Mutations in an antibody Fv modelled against a bacterial VOC family protein

A phenylalanine in a loop is the most distinctive residue of this site on the target, a bacterial VOC family protein, and both chains of the starting antibody fragment meet around it. Nothing here is measured in a laboratory: structures and outcomes alike are computed predictions.

Target sequence: MLGGAQPVAFLAITDVERAKAFYGDVLGLRLISDDPFALVFDLAGVSLRLQKLREFLPHSFTSLGWQVDDATAVIVALRARGVEFERYGFIEQDADGLWTAPGGTRVAWFKDPDGNLLSLTQHAAG

Starting design: VH: QITLKESGPTLVKPTQTLTLTCTFSGFSFSFGLYVDSWIRQPPGKALEWLALILLEDGKSNNPSLKSRLTVTKDTSKNQVVLTMTNMDPVDTATYYCARTEMDGSRSYWGQGTLVTVSS VL: DIQMTQSPSSLSTSVGDRVTITCRASQGVSRFFAWYQQKPGKAPKLLIYEASNLASGVASRFSGSGSGTDFTFTISSLQPEDVATYFCQQHSSGTVTFGQGTKLEIK

Structure prediction before any mutation:
Amino acid sequence: MLGGAQPVAFLAITDVERAKAFYGDVLGLRLISDDPFALVFDLAGVSLRLQKLREFLPHSFTSLGWQVDDATAVIVALRARGVEFERYGFIEQDADGLWTAPGGTRVAWFKDPDGNLLSLTQHAAG
Amino acid sequence: QITLKESGPTLVKPTQTLTLTCTFSGFSFSFGLYVDSWIRQPPGKALEWLALILLEDGKSNNPSLKSRLTVTKDTSKNQVVLTMTNMDPVDTATYYCARTEMDGSRSYWGQGTLVTVSS
Amino acid sequence: DIQMTQSPSSLSTSVGDRVTITCRASQGVSRFFAWYQQKPGKAPKLLIYEASNLASGVASRFSGSGSGTDFTFTISSLQPEDVATYFCQQHSSGTVTFGQGTKLEIK
């Protein structure tokens, strides 16, 4: 029933202008609207609602991720725009912060300004 | 509250293969990336890391023991299993399993199980 | 392989004293570094993560500092319940190594 319905994604933010700069200028998402309760961005045809909260403690799980064709190229571009990629000592990450899973899938993690954990995934070439 | 419990044989003969199971139960407020690890401690000696496994089935073994170690995870049973081949009396130790947040901020340990290797 | 050298191997001091334990890594581990407390018969308990952050529920008299290769753990005023063995631990580059431990006793 919902498999054919248009989804909406949600994240929490605590600073509107900071979130606009990050999601709009840094990530390159198109701003759709700025209403009293949320910023709304276009997320490849899905609405991303950034809910405006007075305070927020982010969880450490990945809240939103992008599948990309060339993770290294995306990382280089985002780092040039001030994004710092997460490094976790327990795993082997290359100089760009990429972890290669068994099977060849490559993953890198970064945070938005409110600490929402985001990711890039490059699947193994088929 | 998450609970970890090690189970398996407490007495093993030299050359046998040890299989230990870590069973996770209860609730954890750890909702992010984490690793599950096996660590051992010979009586009166330092802690020695054996292996870790990621939720996504990524594995890393202690290089000095890597040919002897296999770690597997069965998420349907909430279990992580350590297999260690060719046991020797020097492998006598308390064996612990642990779950640690990837940022290192929280670490949950089982009570440990003493495994004695003797003929 | 990264080796962790912990100093001293044992320490005996008085309640209320300041305790300092050091740990040196054989190569840089950045801040992927932790301190654990282990009481007899118990599993280790995390005290300090990322070299200097106090883990949840840990008393404020415990602290850590350092980065790279040289790390220091401090108890500002020793309490009777702090009698334990203390371990440093690195978790850089996909491996984990513990120091050999420091046994802390009260005179």
């Amino acid at each position: 029933m919902l498999g054919g319905a248009q989804p909406v994604a949600f994240l929490a933010i605590t600073d509107v202008e900071r979130a606009k700069a990050f999601y709009g200028d840094v990530l390159g998402l198109r701003l759709i609207s700025d209403d009293p309760f949320a910023l709304v961005f276009d997320l490849a045809g899905v609405s991303l609602r950034l809910q405006k909260l007075r305070e927020f403690l982010p969880h450490s799980f990945t809240s939103l991720g992008w599948q990309v064709d060339d993770a290294t190229a995306v990382i280089v571009a985002l780092r040039a725009r001030g994004v710092e990629f997460e490094r976790y000592g327990f795993i082997e990450q290359d100089a760009d912060g990429l972890w290669t899973a068994p099977g060849g899938t490559r993953v890198a993690w970064f945070k938005d300004p409110d600490g929402n954990l985001l990711s890039l995934t490059q699947h193994a070439a088929g | 509250q998450i609970t970890l419990k090690e189970s398996g044989p407490t007495l093993v003969k030299p050359t046998q293969t040890l299989t230990l199971t870590c069973t996770f139960s209860g609730f954890s407020f750890s909702f992010g990336l984490y690793v599950d690890s096996w660590i051992r401690q010979p009586p009166g000696k330092a802690l020695e890391w054996l292996a870790l496994i990621l939720l996504e089935d990524g594995k890393s073994n202690n290089p000095s023991l890597k040919s002897r170690l296999t770690v597997t995870k069965d998420t349907s049973k909430n279990q992580v299993v350590l297999t260690m081949t060719n046991m020797d009396p020097v492998d006598t130790a308390t064996y612990y399993c642990a779950r640690t947040e990837m940022d290192g901020s929280r670490s949950y340990w089982g009570q440990g199980t003493l495994v004695t290797v003797s003929s | 392989d990264i080796q962790m050298t912990q100093s001293p191997s044992s320490l005996s001091t008085s309640v209320g004293d300041r305790v300092t334990i050091t740990c040196r890594a054989s190569q840089g581990v950045s801040r992927f570094f932790a301190w654990y407390q282990q009481k007899p018969g118990k599993a280790p308990k995390l005290l300090i993560y990322e070299a200097s952050n106090l883990a949840s529920g840990v008393a404020s008299r415990f602290s850590g500092s350092g980065s790279g290769t040289d790390f220091t753990f401090t108890i500002s005023s020793l309490q009777p319940e702090d009698v334990a063995t203390y371990f440093c631990q690195q978790h850089s580059s996909g491996t984990v190594t513990f120091g050999q431990g420091t046994k802390l006793e009260i005179k």

Numbering is sequential along each chain and follows no antibody scheme. The phenylalanine is target Phe90, surrounded by heavy-chain Val35 and Thr100 and light-chain His91 and Val96. Each step is built on and compared with the reference, the best design so far.

The first step changes heavy-chain Glu56 to Tyr and light-chain Val96 to Ala. The glutamate has no stable target contact, while the valine rests against target Phe90. The predicted verdict is neutral, and the reference stands. The tyrosine reaches target Trp99 and the alanine loses Phe90, so one change may offset the other.

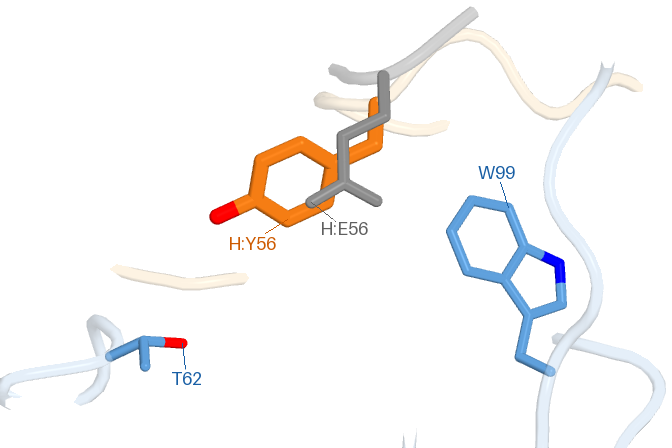
Heavy-chain Glu56 to Tyr is shown with target Thr62 and Trp99, with the old side chain gray, the new one orange and target residues blue. These views use one predicted model apiece and draw its polar contacts as dashes; some don't hold up in repeat predictions, and the text doesn't count them.

The next step combines heavy-chain Gly58 to Ala, heavy-chain Ser105 to Lys and light-chain Phe33 to Leu. Only the glycine approaches the target, grazing Trp99 and Pro102. In terms of predicted binding, this is a setback from the reference. The variant cannot be placed reliably, so contacts offer no explanation.

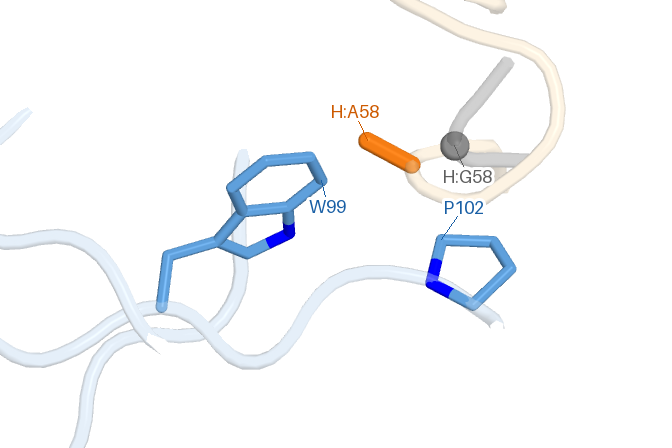
Heavy-chain Gly58 to Ala is overlaid on the earlier design's pose, with target Trp99 and Pro102.

Heavy-chain Leu54 to Trp comes next, with light-chain Phe32 to Tyr and His91 to Trp. The leucine contacts target Ile91 and Trp99, and the phenylalanine lies along target Arg87, Tyr88 and Gly89. The histidine rests on target Phe90, and their backbones share a hydrogen bond. This form is predicted to grip the target far less tightly. Its pose is uncertain, although crowding is plausible because all three side chains grow.

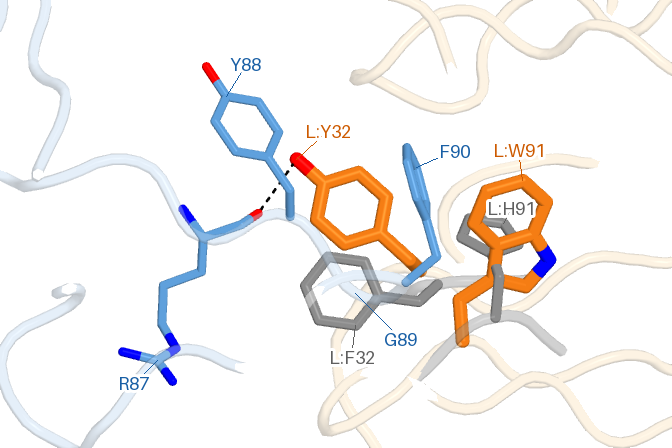
Light-chain Phe32 to Tyr and His91 to Trp are shown with target Arg87, Tyr88, Gly89 and Phe90.

The fourth step changes heavy-chain Phe31 to Tyr, Gly32 to Asn and Gly104 to Lys. The first two positions brush target Ser60 and Phe61, and the third brushes target Phe90. The modelled grip loosens. The lysine lies against target Tyr88 and Phe90 and hydrogen-bonds to the Tyr88 backbone, while heavy-chain Leu52 also reaches Phe90. However, heavy-chain Leu33 loses its backbone bond to target Ser60 and its contact with Tyr88, and heavy-chain Leu54 leaves target Trp99. These losses may outweigh the additions.

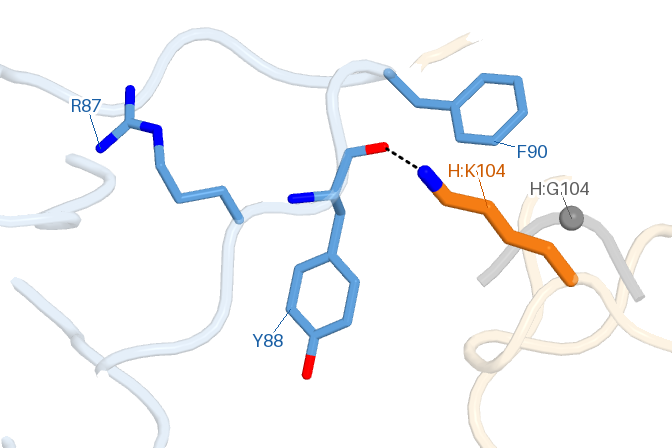
Heavy-chain Gly104 to Lys is shown with target Arg87, Tyr88 and Phe90.

Heavy-chain Phe31 to Gln is then paired with light-chain Ser30 to Glu. The phenylalanine only skims target Ser60 and Phe61, and the serine has no lasting contact. The computed verdict is a gain, and both mutations enter the reference. The glutamine makes a backbone hydrogen bond to target Ser60, and the glutamate forms a salt bridge with target Arg87. Pairing opposite charges probably helps, but neither mutation is tested alone.

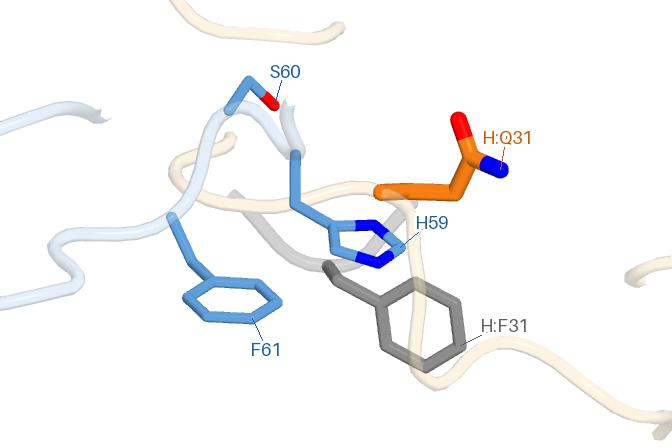
Heavy-chain Phe31 to Gln is shown with target His59, Ser60 and Phe61.

The sixth step changes light-chain Phe32 to Pro and His91 to Ile, replacing rings that together cover the target loop from Arg87 to Phe90. Predicted binding falls far below that of the reference. No dependable pose emerges. Proline and branched isoleucine may be poor substitutes for flat rings against this loop.

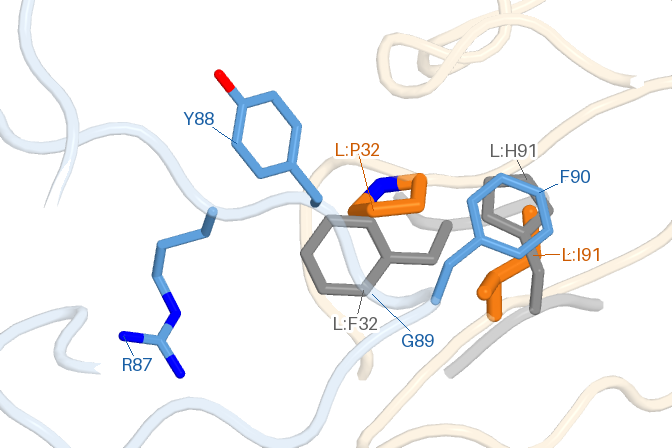
Light-chain Phe32 to Pro and His91 to Ile are shown with target Arg87, Tyr88, Gly89 and Phe90.

Heavy-chain Leu54 to Val, made alone, shortens the CDR-H2 side chain that touches target Ile91 and Trp99. The valine form is expected to grip more tightly and becomes the reference. Valine keeps target Ile91 but gives up Trp99. Elsewhere, heavy-chain Leu33 gains target Leu117 and heavy-chain Asp103 gains target Tyr88, while heavy-chain Gln31 loses its bond to target Ser60. A smaller hydrophobic residue may let neighbouring loops settle closer.

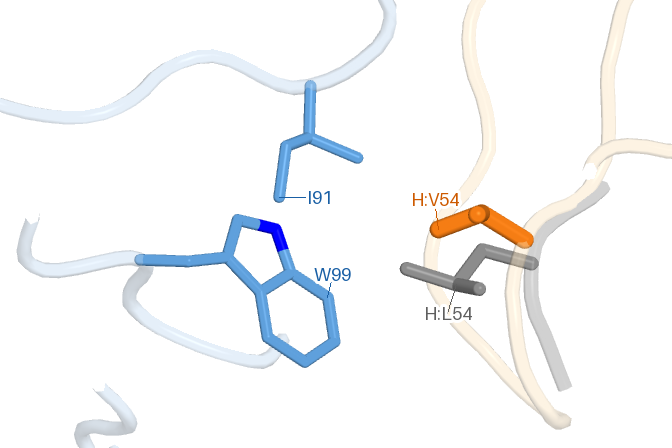
Heavy-chain Leu54 to Val is shown with target Ile91 and Trp99.

The eighth step is heavy-chain Thr100 to Asn, at a CDR-H3 position bordering target Phe90. The predicted grip neither tightens nor loosens, and threonine stays. Asparagine keeps the contact, suggesting that either small polar side chain can line this side of the ring.

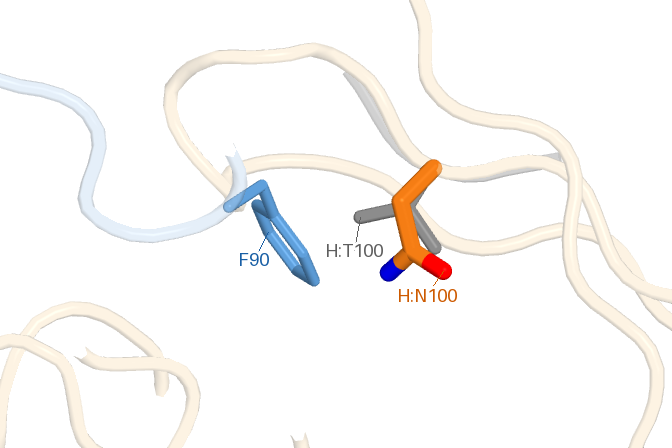
Heavy-chain Thr100 to Asn is shown with target Phe90.

Heavy-chain Met102 to Glu replaces a side chain lying against target Tyr88 and Ile91. The computed verdict is a large loss. The binder adopts a different pose, in which the glutamate touches target Tyr88 and makes backbone-to-backbone hydrogen bonds with Gly89 and Phe90, but no longer contacts Ile91. A charge probably suits the original hydrophobic patch poorly.

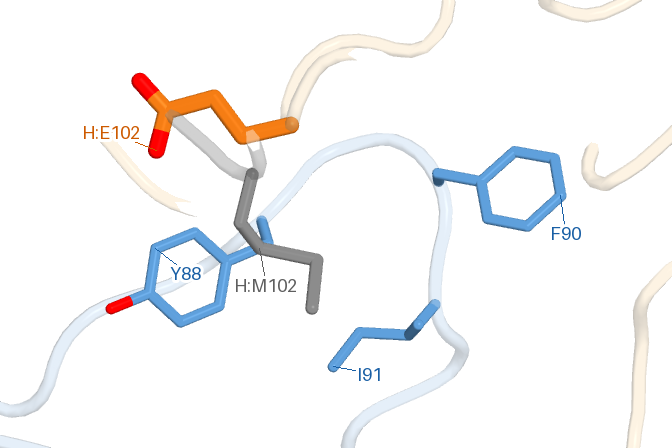
Heavy-chain Met102 to Glu is shown with target Tyr88, Phe90 and Ile91.

The tenth step joins heavy-chain Leu33 to Thr with light-chain His91 to Val and Ser92 to Asp. The leucine shares a backbone bond with target Ser60 and nestles against Tyr88, Trp109 and Leu117. The histidine holds target Phe90, and the serine grazes target Gly89. In predicted binding, this is a large move backward. The pose is unresolved, but shortening two packing side chains may leave hydrophobic target surface uncovered.

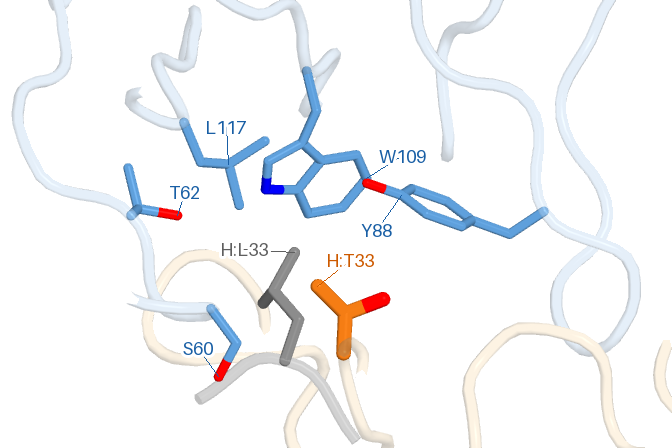
Heavy-chain Leu33 to Thr is shown with target Ser60, Thr62, Tyr88, Trp109 and Leu117.

Heavy-chain Glu56 to Leu and Met102 to Leu follow. The glutamate has no consistent partner, and the methionine touches target Tyr88 and Ile91. This form is modelled to grip less tightly. Heavy-chain Leu56 finds no stable contact and Leu102 keeps both of methionine's, so the contacts do not explain the loss.

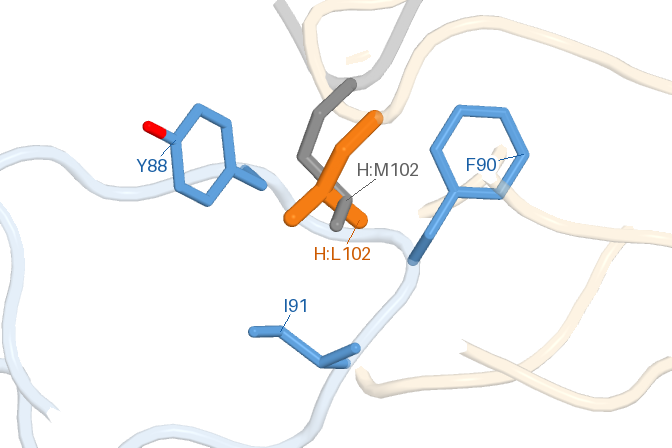
Heavy-chain Met102 to Leu is shown with target Tyr88, Phe90 and Ile91.

The twelfth step changes heavy-chain Gln31 to Tyr, heavy-chain Asp103 to Thr and light-chain His91 to Met. On the target, these residues respectively brush Phe61, lean on Tyr88 and hold Phe90. The predicted grip loosens. Methionine preserves the histidine's interactions and adds target Gly89, but the tyrosine and threonine make only glancing contacts. Heavy-chain Leu52 and Val54 gain target Phe90 and Trp99 respectively, while heavy-chain Leu55 and Asp57 lose target Trp99 and Pro102. Light-chain Ser93 also loses its backbone bond to target Gly89, so the cost may be spread over several loops.

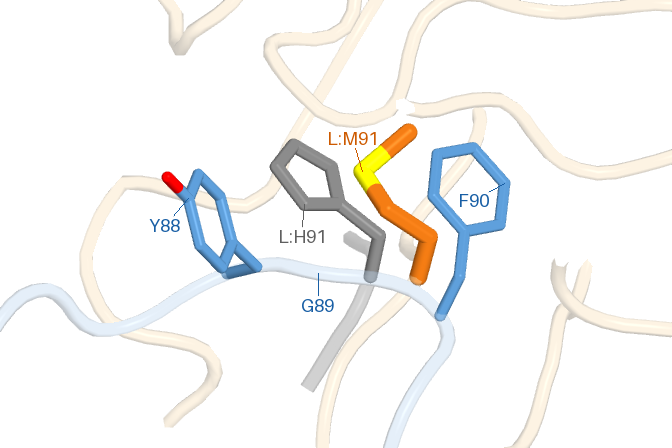
Light-chain His91 to Met is shown with target Tyr88, Gly89 and Phe90.

Light-chain His91 to Thr and Gly94 to Gln alter CDR-L3 residues whose backbones bond to those of target Phe90 and Gly89. The predicted verdict is a loss. Threonine still touches target Phe90, and glutamine reaches target Ile91 and Glu92, but both hydrogen bonds disappear. The added packing apparently cannot replace that backbone pairing.

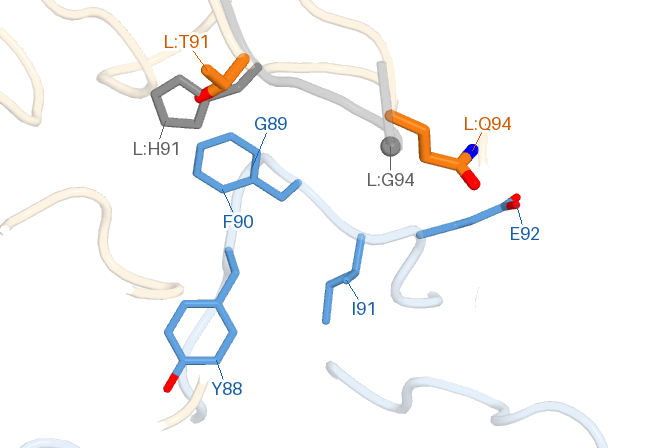
Light-chain Gly94 to Gln and His91 to Thr are shown with target Tyr88, Gly89, Phe90, Ile91 and Glu92.

The fourteenth step combines heavy-chain Gly32 to Ile with light-chain Phe32 to Ser and His91 to Phe. The glycine skims target Ser60 and Phe61, and the two rings span target Arg87 through Phe90. Computed binding drops far below the reference. The new phenylalanine retains packing and backbone bonding with target Phe90 and adds Gly89, while the isoleucine and serine scarcely reach the target. Light-chain Glu30 loses its salt bridge, suggesting that the ring at light-chain position 32 may help position target Arg87.

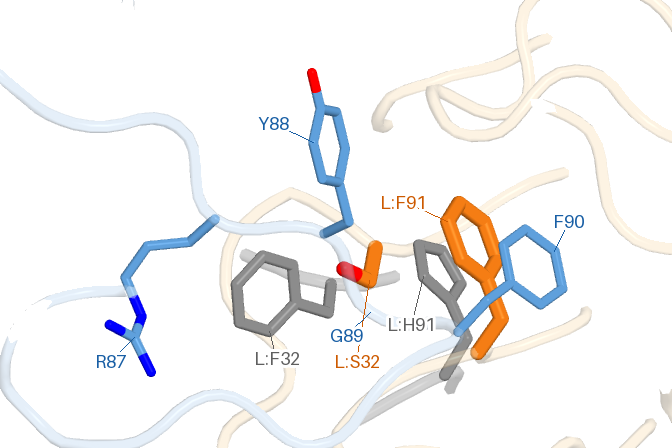
Light-chain His91 to Phe and Phe32 to Ser are shown with target Arg87, Tyr88, Gly89 and Phe90.

Heavy-chain Leu55 to Pro and Ser105 to Lys are then made with light-chain Ser93 to Arg. The leucine contacts target Trp99, the heavy-chain serine has no stable contact, and the light-chain serine shares a backbone bond with target Gly89. This form is predicted to grip more tightly, and all three mutations are kept. Arginine preserves the backbone bond, and lysine finds no lasting partner. Proline only grazes target Trp99, but heavy-chain Val54 and Glu56 now pack against it, while heavy-chain Asp57 leaves target Pro102. A reshaped CDR-H2 may be responsible, although no mutation is isolated.

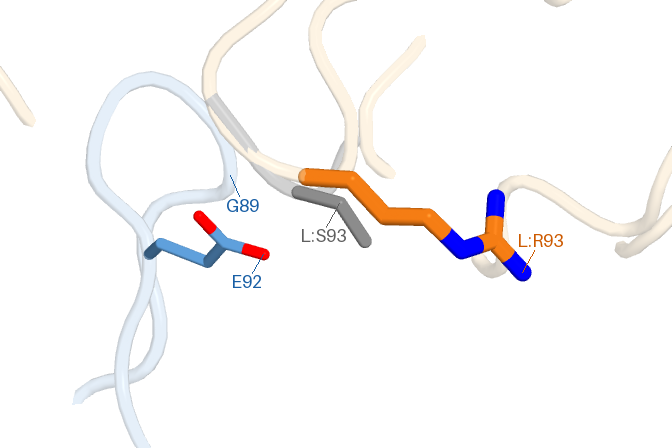
Light-chain Ser93 to Arg is shown with target Gly89 and Glu92.

This variant is the best overall, with a confidently modelled interface and far better predicted binding than the start. It carries heavy-chain Gln31, Val54, Pro55 and Lys105 and light-chain Glu30 and Arg93.

Final design: VH: QITLKESGPTLVKPTQTLTLTCTFSGFSFSQGLYVDSWIRQPPGKALEWLALIVPEDGKSNNPSLKSRLTVTKDTSKNQVVLTMTNMDPVDTATYYCARTEMDGKRSYWGQGTLVTVSS VL: DIQMTQSPSSLSTSVGDRVTITCRASQGVERFFAWYQQKPGKAPKLLIYEASNLASGVASRFSGSGSGTDFTFTISSLQPEDVATYFCQQHSRGTVTFGQGTKLEIK

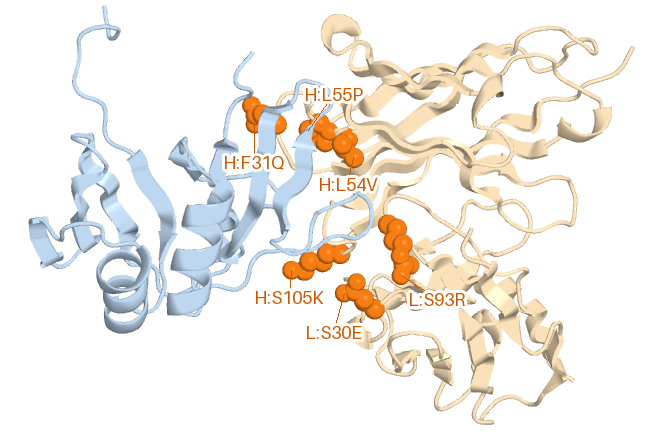
The whole final complex is shown with the target pale blue, the binder pale orange and side chains that differ from the start as orange spheres.

The predictions favor a binder that encloses target Phe90 and pairs with the backbone of its loop. Heavy-chain Val35 and light-chain Val96 supply compact hydrophobic walls, and heavy-chain position 100 accepts threonine or asparagine. Light-chain His91, residue 93 and Gly94 supply the backbone bonds. Beside them, the favored arrangement has light-chain Phe32 along the loop and an acidic light-chain residue 30 facing target Arg87.

On the heavy chain, the predictions favor Leu33 against target Tyr88 and Trp109, flexible, nonpolar Met102 against target Tyr88 and Ile91, and a small hydrophobic residue at 54 against target Ile91 and Trp99. They argue against a negative charge at heavy-chain 102 and against trading the CDR-L3 backbone bonds for extra packing. Every variant replacing light-chain His91 or Phe32 is predicted to bind less well, so both are best retained, although neither is changed alone.